Engineer: The target is the dimethylamine monooxygenase subunit DmmA-like C-terminal domain-containing protein from Bacillaceae.

Target sequence: MNNLIVDQASFIDGKRKYLICANHRGRELIQPILEKLLEKNYSFDFVFIGFDSTPEQIQTNIKTWLQNQKMGSYLYIALSKEELKNLRPMIEDVGFFEDEVQYVGYGELNSKVFCCRCHSITEVKNLEFGREIKCQNCHLLLSVSDHYSAHYDAYLGNVAIL

Starting antibody Fv, with heavy (HC) and light (LC) chains each numbered sequentially: VH: EVQLVQSGAEVKKPGASVKVSCKASGYNITKLKTHWVRQAPGQGLEWIGGIDVEEDKTFYRRKFQGRVTMTADTSTSTVYMELSSLRSEDTAVYYCARLRIFSHALGYWGQGTLVTVSS VL: DVQVTQSPSSLSASVGDRVTITCRSSESPPDPNAIDELSWYLHKPGKAPQLLIYEASFRVSGVPDRFSGSGSGTDFTLTISSLQPEDFATYYCQQYLKNQGTFGQGTKVEIK

All structures and binding outcomes here are computed, not measured.

The first design combines HC R100Y, LC F58Y and LC G101S. HC Arg100 forms a salt bridge with target Glu28 and rests against Gln31, LC Phe58 meets target His24 and Phe51, and LC Gly101 has no lasting contact. Better, worse or tie?

Analyst: Worse, by prediction, so the starting antibody remains the parent. No reliable binding arrangement emerges. Losing the salt bridge may matter, but the swaps cannot be judged separately.

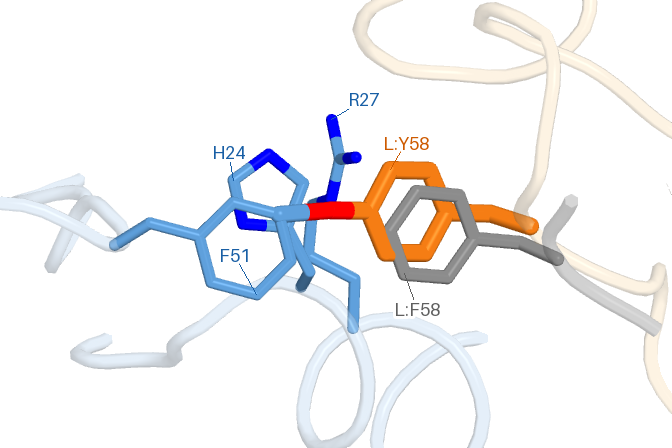
LC F58Y beside target His24, Arg27 and Phe51, with the old side chain gray, the new one orange and target residues blue. In every panel, a dashed line is a polar contact in that particular model; the text goes by what most predictions agree on, which may be fewer bonds.

Engineer: Does HC R100I alone, replacing the arginine that contacts target Glu28 and Gln31, hurt binding?

Analyst: Yes, it hurts predicted binding, and the antibody's placement becomes uncertain. Isoleucine cannot pair with glutamate's charge, and apparently nothing in this parent compensates.

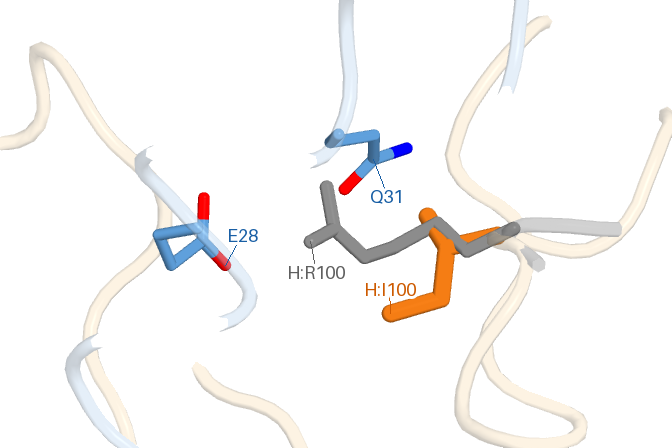
HC R100I with target Glu28 and Gln31.

Engineer: Take HC I101Q, HC F102L and LC V60I. HC Ile101 lies against target Leu34, Glu35 and Leu38, HC Phe102 against target Leu34 and Phe46, and LC Val60 grazes target Glu28. True or false: this design binds less well than the parent.

Analyst: True, as modelled, and it has no well-defined complex. The two CDR-H3 residues cover a largely hydrophobic patch, which a polar glutamine and a smaller leucine may cover poorly. The parent stays.

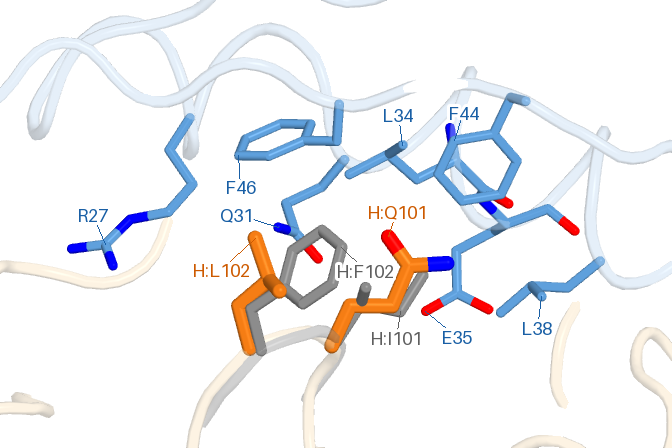
HC I101Q and F102L, overlaid on the parent's pose, with target Arg27, Gln31, Leu34, Glu35, Leu38, Phe44 and Phe46.

Engineer: What is the net effect of HC Y27N, HC R100L and LC Y54I? HC Tyr27 brushes target Glu39, while HC Arg100 and the framework residue LC Tyr54 hold target Glu28 by a salt bridge and a hydrogen bond.

Analyst: A net loss in predicted binding, so none is kept. The new contacts are unclear, but neither leucine nor isoleucine can supply those polar bonds, which is a plausible cause.

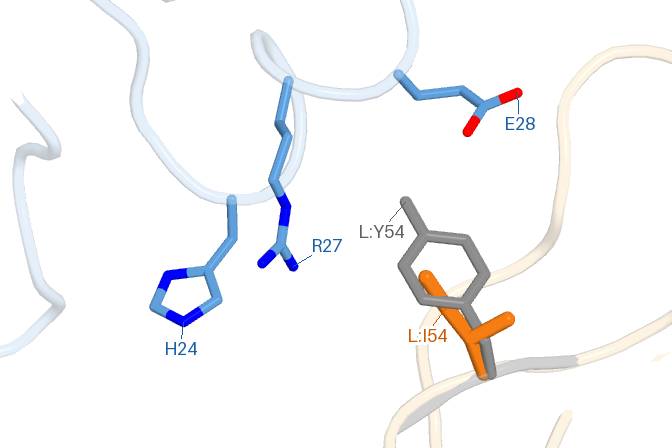
LC Y54I, overlaid on the parent's pose, with target His24, Arg27 and Glu28.

Engineer: Predict the consequence of HC I101T, LC Y54N and LC S61H. HC Ile101 sits on target Leu34, Glu35 and Leu38, and both LC residues hydrogen-bond to target Glu28.

Analyst: Probably weaker engagement, with no dependable placement, so the parent stands. Threonine offers less hydrophobic surface, and the new LC side chains, though polar, may have the wrong reach for target Glu28.

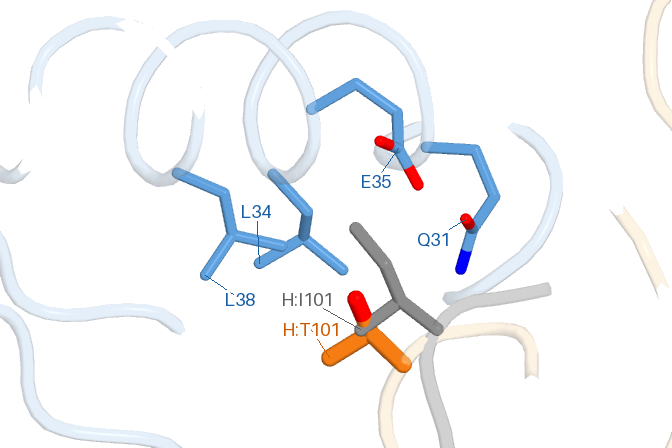
HC I101T with target Gln31, Leu34, Glu35 and Leu38.

Engineer: Can I order HC R100I, HC I101V and LC F58L without losing binding? The old residues contact, respectively, target Glu28 and Gln31; Leu34, Glu35 and Leu38; and His24 and Phe51.

Analyst: Yes, predicted binding improves greatly, and this becomes the parent. HC Val101 keeps isoleucine's packing partners and adds backbone hydrogen bonds with target Gln31 and Glu35, which HC Ile100 only skims. LC Leu58 lies against target His24 and Glu28. HC Phe102 now reaches target Phe44, and LC Ile35 reaches target His24 and Phe48, while LC Tyr54 and Ser61 lose their hydrogen bonds to target Glu28.

The smaller side chains may let the antibody settle differently, trading polar bonds at target Glu28 for broader packing. HC R100I was unfavorable alone, so the accompanying swaps evidently matter.

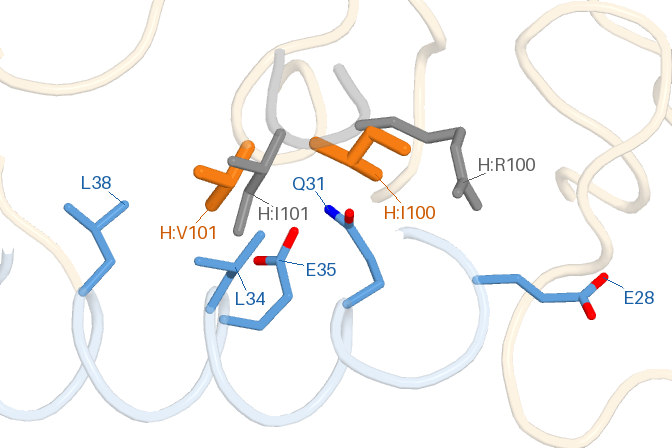
HC I101V and R100I with target Glu28, Gln31, Leu34, Glu35 and Leu38.

Engineer: LC L58F restores phenylalanine where leucine touches target His24 and Glu28. Better, worse or tie?

Analyst: Far worse in the prediction, with no convincing complex. This isolates LC Leu58 as important to this parent, and it stays. The larger, rigid ring probably fits badly against the target helix.

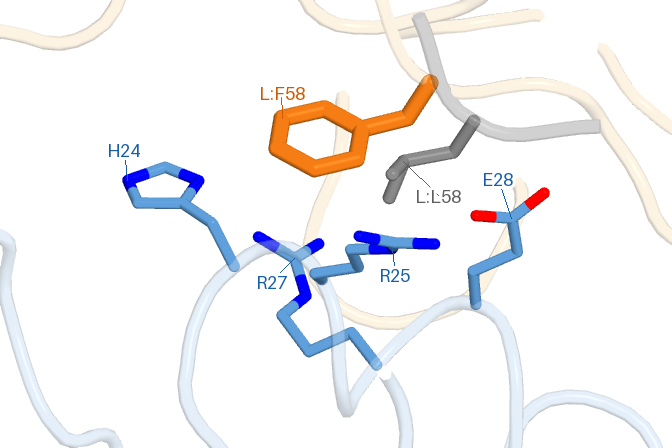
LC L58F with target His24, Arg25, Arg27 and Glu28.

Engineer: HC Val101 has backbone hydrogen bonds with target Gln31 and Glu35 and nestles against Leu34, Glu35 and Leu38. Does HC V101N hurt?

Analyst: Yes, modelled binding falls sharply, so valine stays. No trustworthy arrangement appears. Asparagine is similar in size, but its amide likely pays a price for leaving water to sit between the target's leucines.

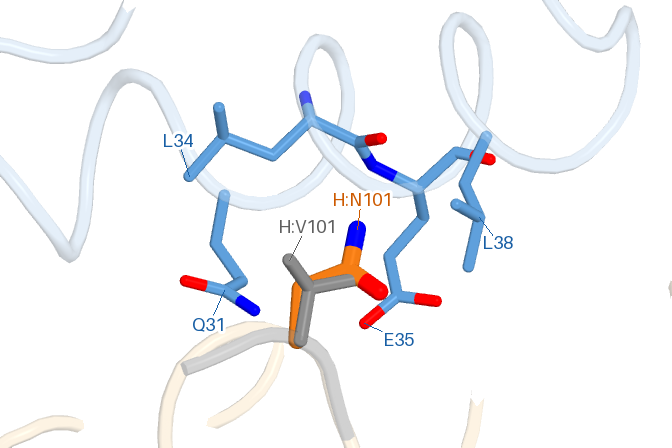
HC V101N, overlaid on the parent's pose, with target Gln31, Leu34, Glu35 and Leu38.

Engineer: Consider HC V101L, LC N33Y and LC E55Y. Besides that valine's contacts, LC Asn33 lightly touches target Phe51 and Asp52. LC Glu55 packs and hydrogen-bonds with target His24 and forms a salt bridge with Arg27. True or false: binding falls below the parent's.

Analyst: True, it is predicted to bind far less well, and the parent is kept. The pose is unresolved. Leucine may be too long for valine's niche, or the tyrosines may crowd the interface, one also removing a salt bridge.

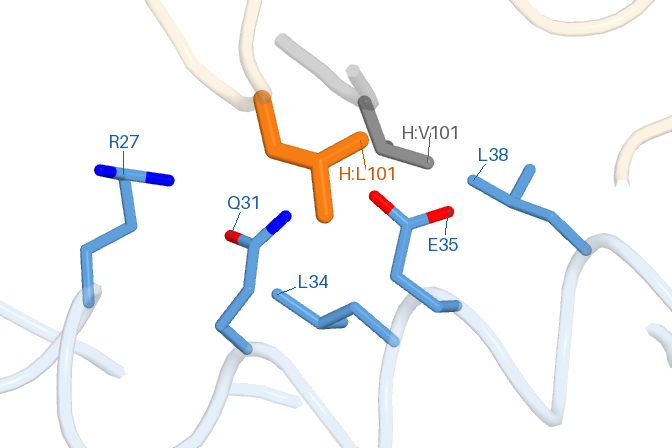
HC V101L with target Arg27, Gln31, Leu34, Glu35 and Leu38.

Engineer: What is the net effect of HC Y108N, LC Y54E and LC L58W? HC Tyr108 packs and hydrogen-bonds with target Glu35, LC Tyr54 leans on target Gln31, and LC Leu58 on target His24 and Glu28.

Analyst: A large computed loss, leaving the parent unchanged. With no clear complex, there are several suspects: asparagine may not reach target Glu35, glutamate adds negative charge near acidic target residues, and tryptophan is bulkier even than phenylalanine.

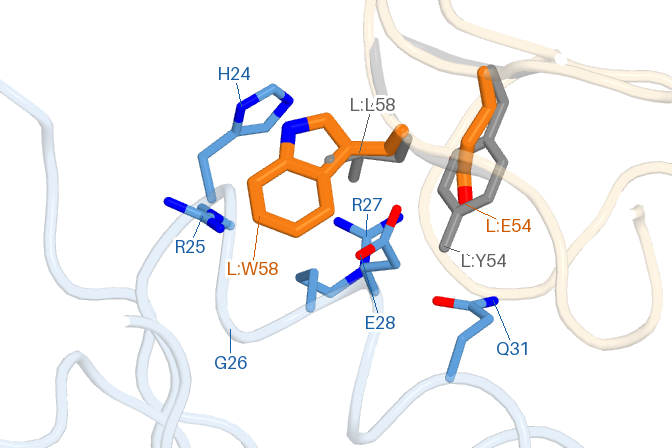
LC L58W and Y54E, overlaid on the parent's pose, with target His24, Arg25, Gly26, Arg27, Glu28 and Gln31.

Engineer: LC Ser57, in CDR-L2, makes only glancing contact with target His24 and Glu28. Predict the consequence of LC S57D.

Analyst: Probably stronger engagement, and this design becomes the parent. LC Asp57 hydrogen-bonds to target His24 and makes a salt bridge and a backbone hydrogen bond with Arg25. LC Leu58 also gains packing with target Arg25, and HC Phe102 a backbone hydrogen bond with target Arg27. LC Glu55 gives up its hold on target His24 and Arg27, but placing a negative charge beside target Arg25 seems to outweigh that.

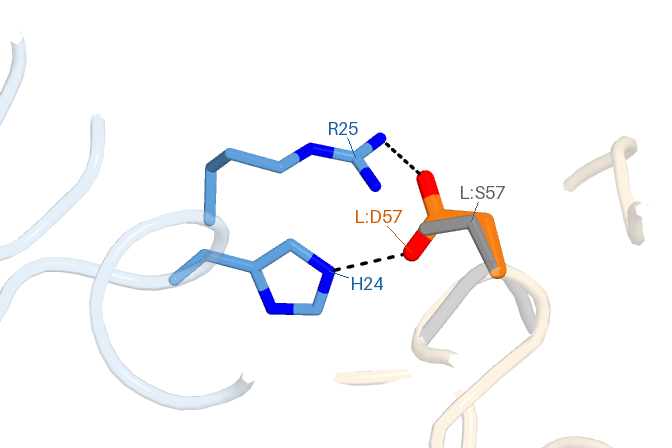
LC S57D with target His24 and Arg25.

Engineer: Can I order HC I100R, LC D57S and LC L58F without losing binding? HC Ile100 skims target Gln31 and Glu35, LC Asp57 bonds with target His24 and Arg25, and LC Leu58 touches both of those and Glu28.

Analyst: No, binding is expected to drop steeply, so the parent stays. The design has no settled pose, plausibly because it loses the aspartate's salt bridge and regains the bulky ring. It amounts to the starting antibody plus HC I101V, so valine alone appears insufficient.

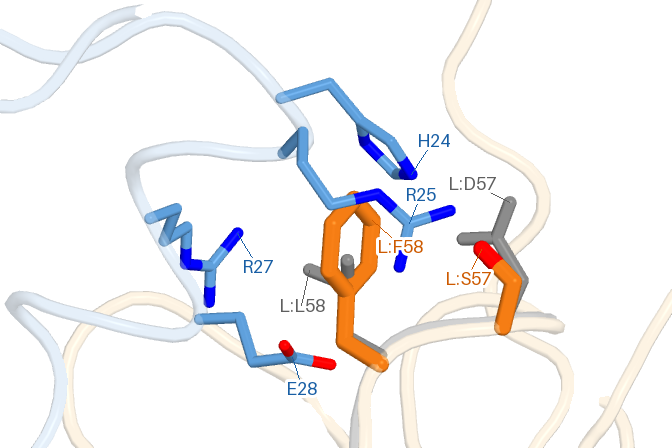
LC L58F and D57S, overlaid on the parent's pose, with target His24, Arg25, Arg27 and Glu28.

Engineer: HC Gly107, in CDR-H3, has no persistent target contact. Is HC G107A better, worse or a tie?

Analyst: Worse, as computed, so glycine stays. Alanine makes no stable contact either, but neighboring HC Tyr108 loses its hydrogen bond to target Glu35. At target Glu39, a backbone hydrogen bond with HC Glu1 replaces packing by HC Val2. Target Gln31 gains packing from HC Ile100 and a hydrogen bond from LC Tyr54. The added methyl may shift the loop at a cost these gains do not repay.

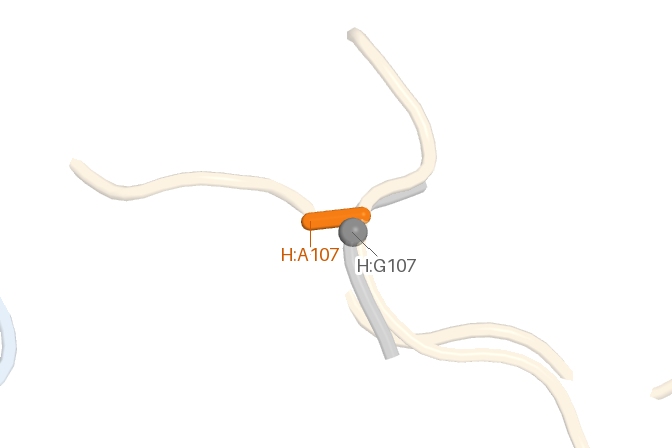
HC G107A, with no target residue near enough to be drawn.

Engineer: Do HC K33P, HC K57E and LC S61A together hurt binding? The lysines, in CDR-H1 and CDR-H2, have no consistent target contact, and LC Ser61 just brushes target Pro32.

Analyst: No, they help predicted binding, and all are kept. Neither new HC residue engages the target steadily, and LC Ala61 still only brushes target Pro32. HC Glu1 takes over from HC Val2 at target Glu39, but that also happens with HC G107A, so the contacts do not explain the gain.

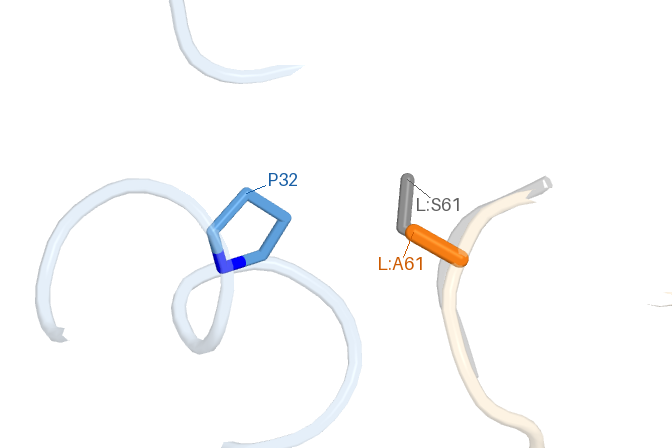
LC S61A with target Pro32.

Engineer: Which design is best overall?

Analyst: That one, which is predicted to bind far better than the start, with a well-defined interface. It carries HC K33P, K57E, R100I and I101V, and LC S57D, F58L and S61A.

Its sequence: VH: EVQLVQSGAEVKKPGASVKVSCKASGYNITKLPTHWVRQAPGQGLEWIGGIDVEEDETFYRRKFQGRVTMTADTSTSTVYMELSSLRSEDTAVYYCARLIVFSHALGYWGQGTLVTVSS VL: DVQVTQSPSSLSASVGDRVTITCRSSESPPDPNAIDELSWYLHKPGKAPQLLIYEADLRVAGVPDRFSGSGSGTDFTLTISSLQPEDFATYYCQQYLKNQGTFGQGTKVEIK

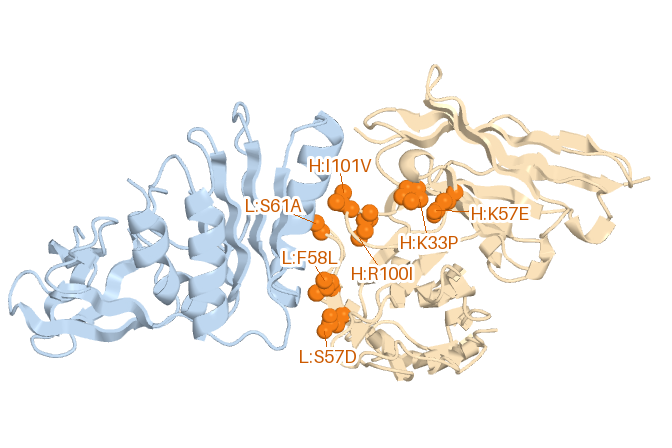
The whole final complex, with the target pale blue, the binder pale orange and side chains that differ from the start as orange spheres.

Engineer: What does this target want from a binder?

Analyst: The predictions favor hydrophobic packing bordered by well-placed polar bonds. Compact HC Val101 sits on target Leu34, Glu35 and Leu38, and aromatic HC Phe102 on target Leu34, Phe44 and Phe46. HC Tyr27, Lys31 and Leu32 surround target Leu38, while LC Ile35 covers target His24, Phe48 and Phe51. Target Glu35 takes a salt bridge from HC Arg98 and a hydrogen bond from HC Tyr108. Around target His24 and Arg25, the favored pair is acidic LC Asp57 and aliphatic LC Leu58.

They disfavor polar side chains at HC 101, aromatic rings at LC 58 and even alanine in place of HC Gly107. Giving up the HC Arg100 salt bridge comes out ahead only in designs that also carry HC Val101 and LC Leu58, so those are best kept together.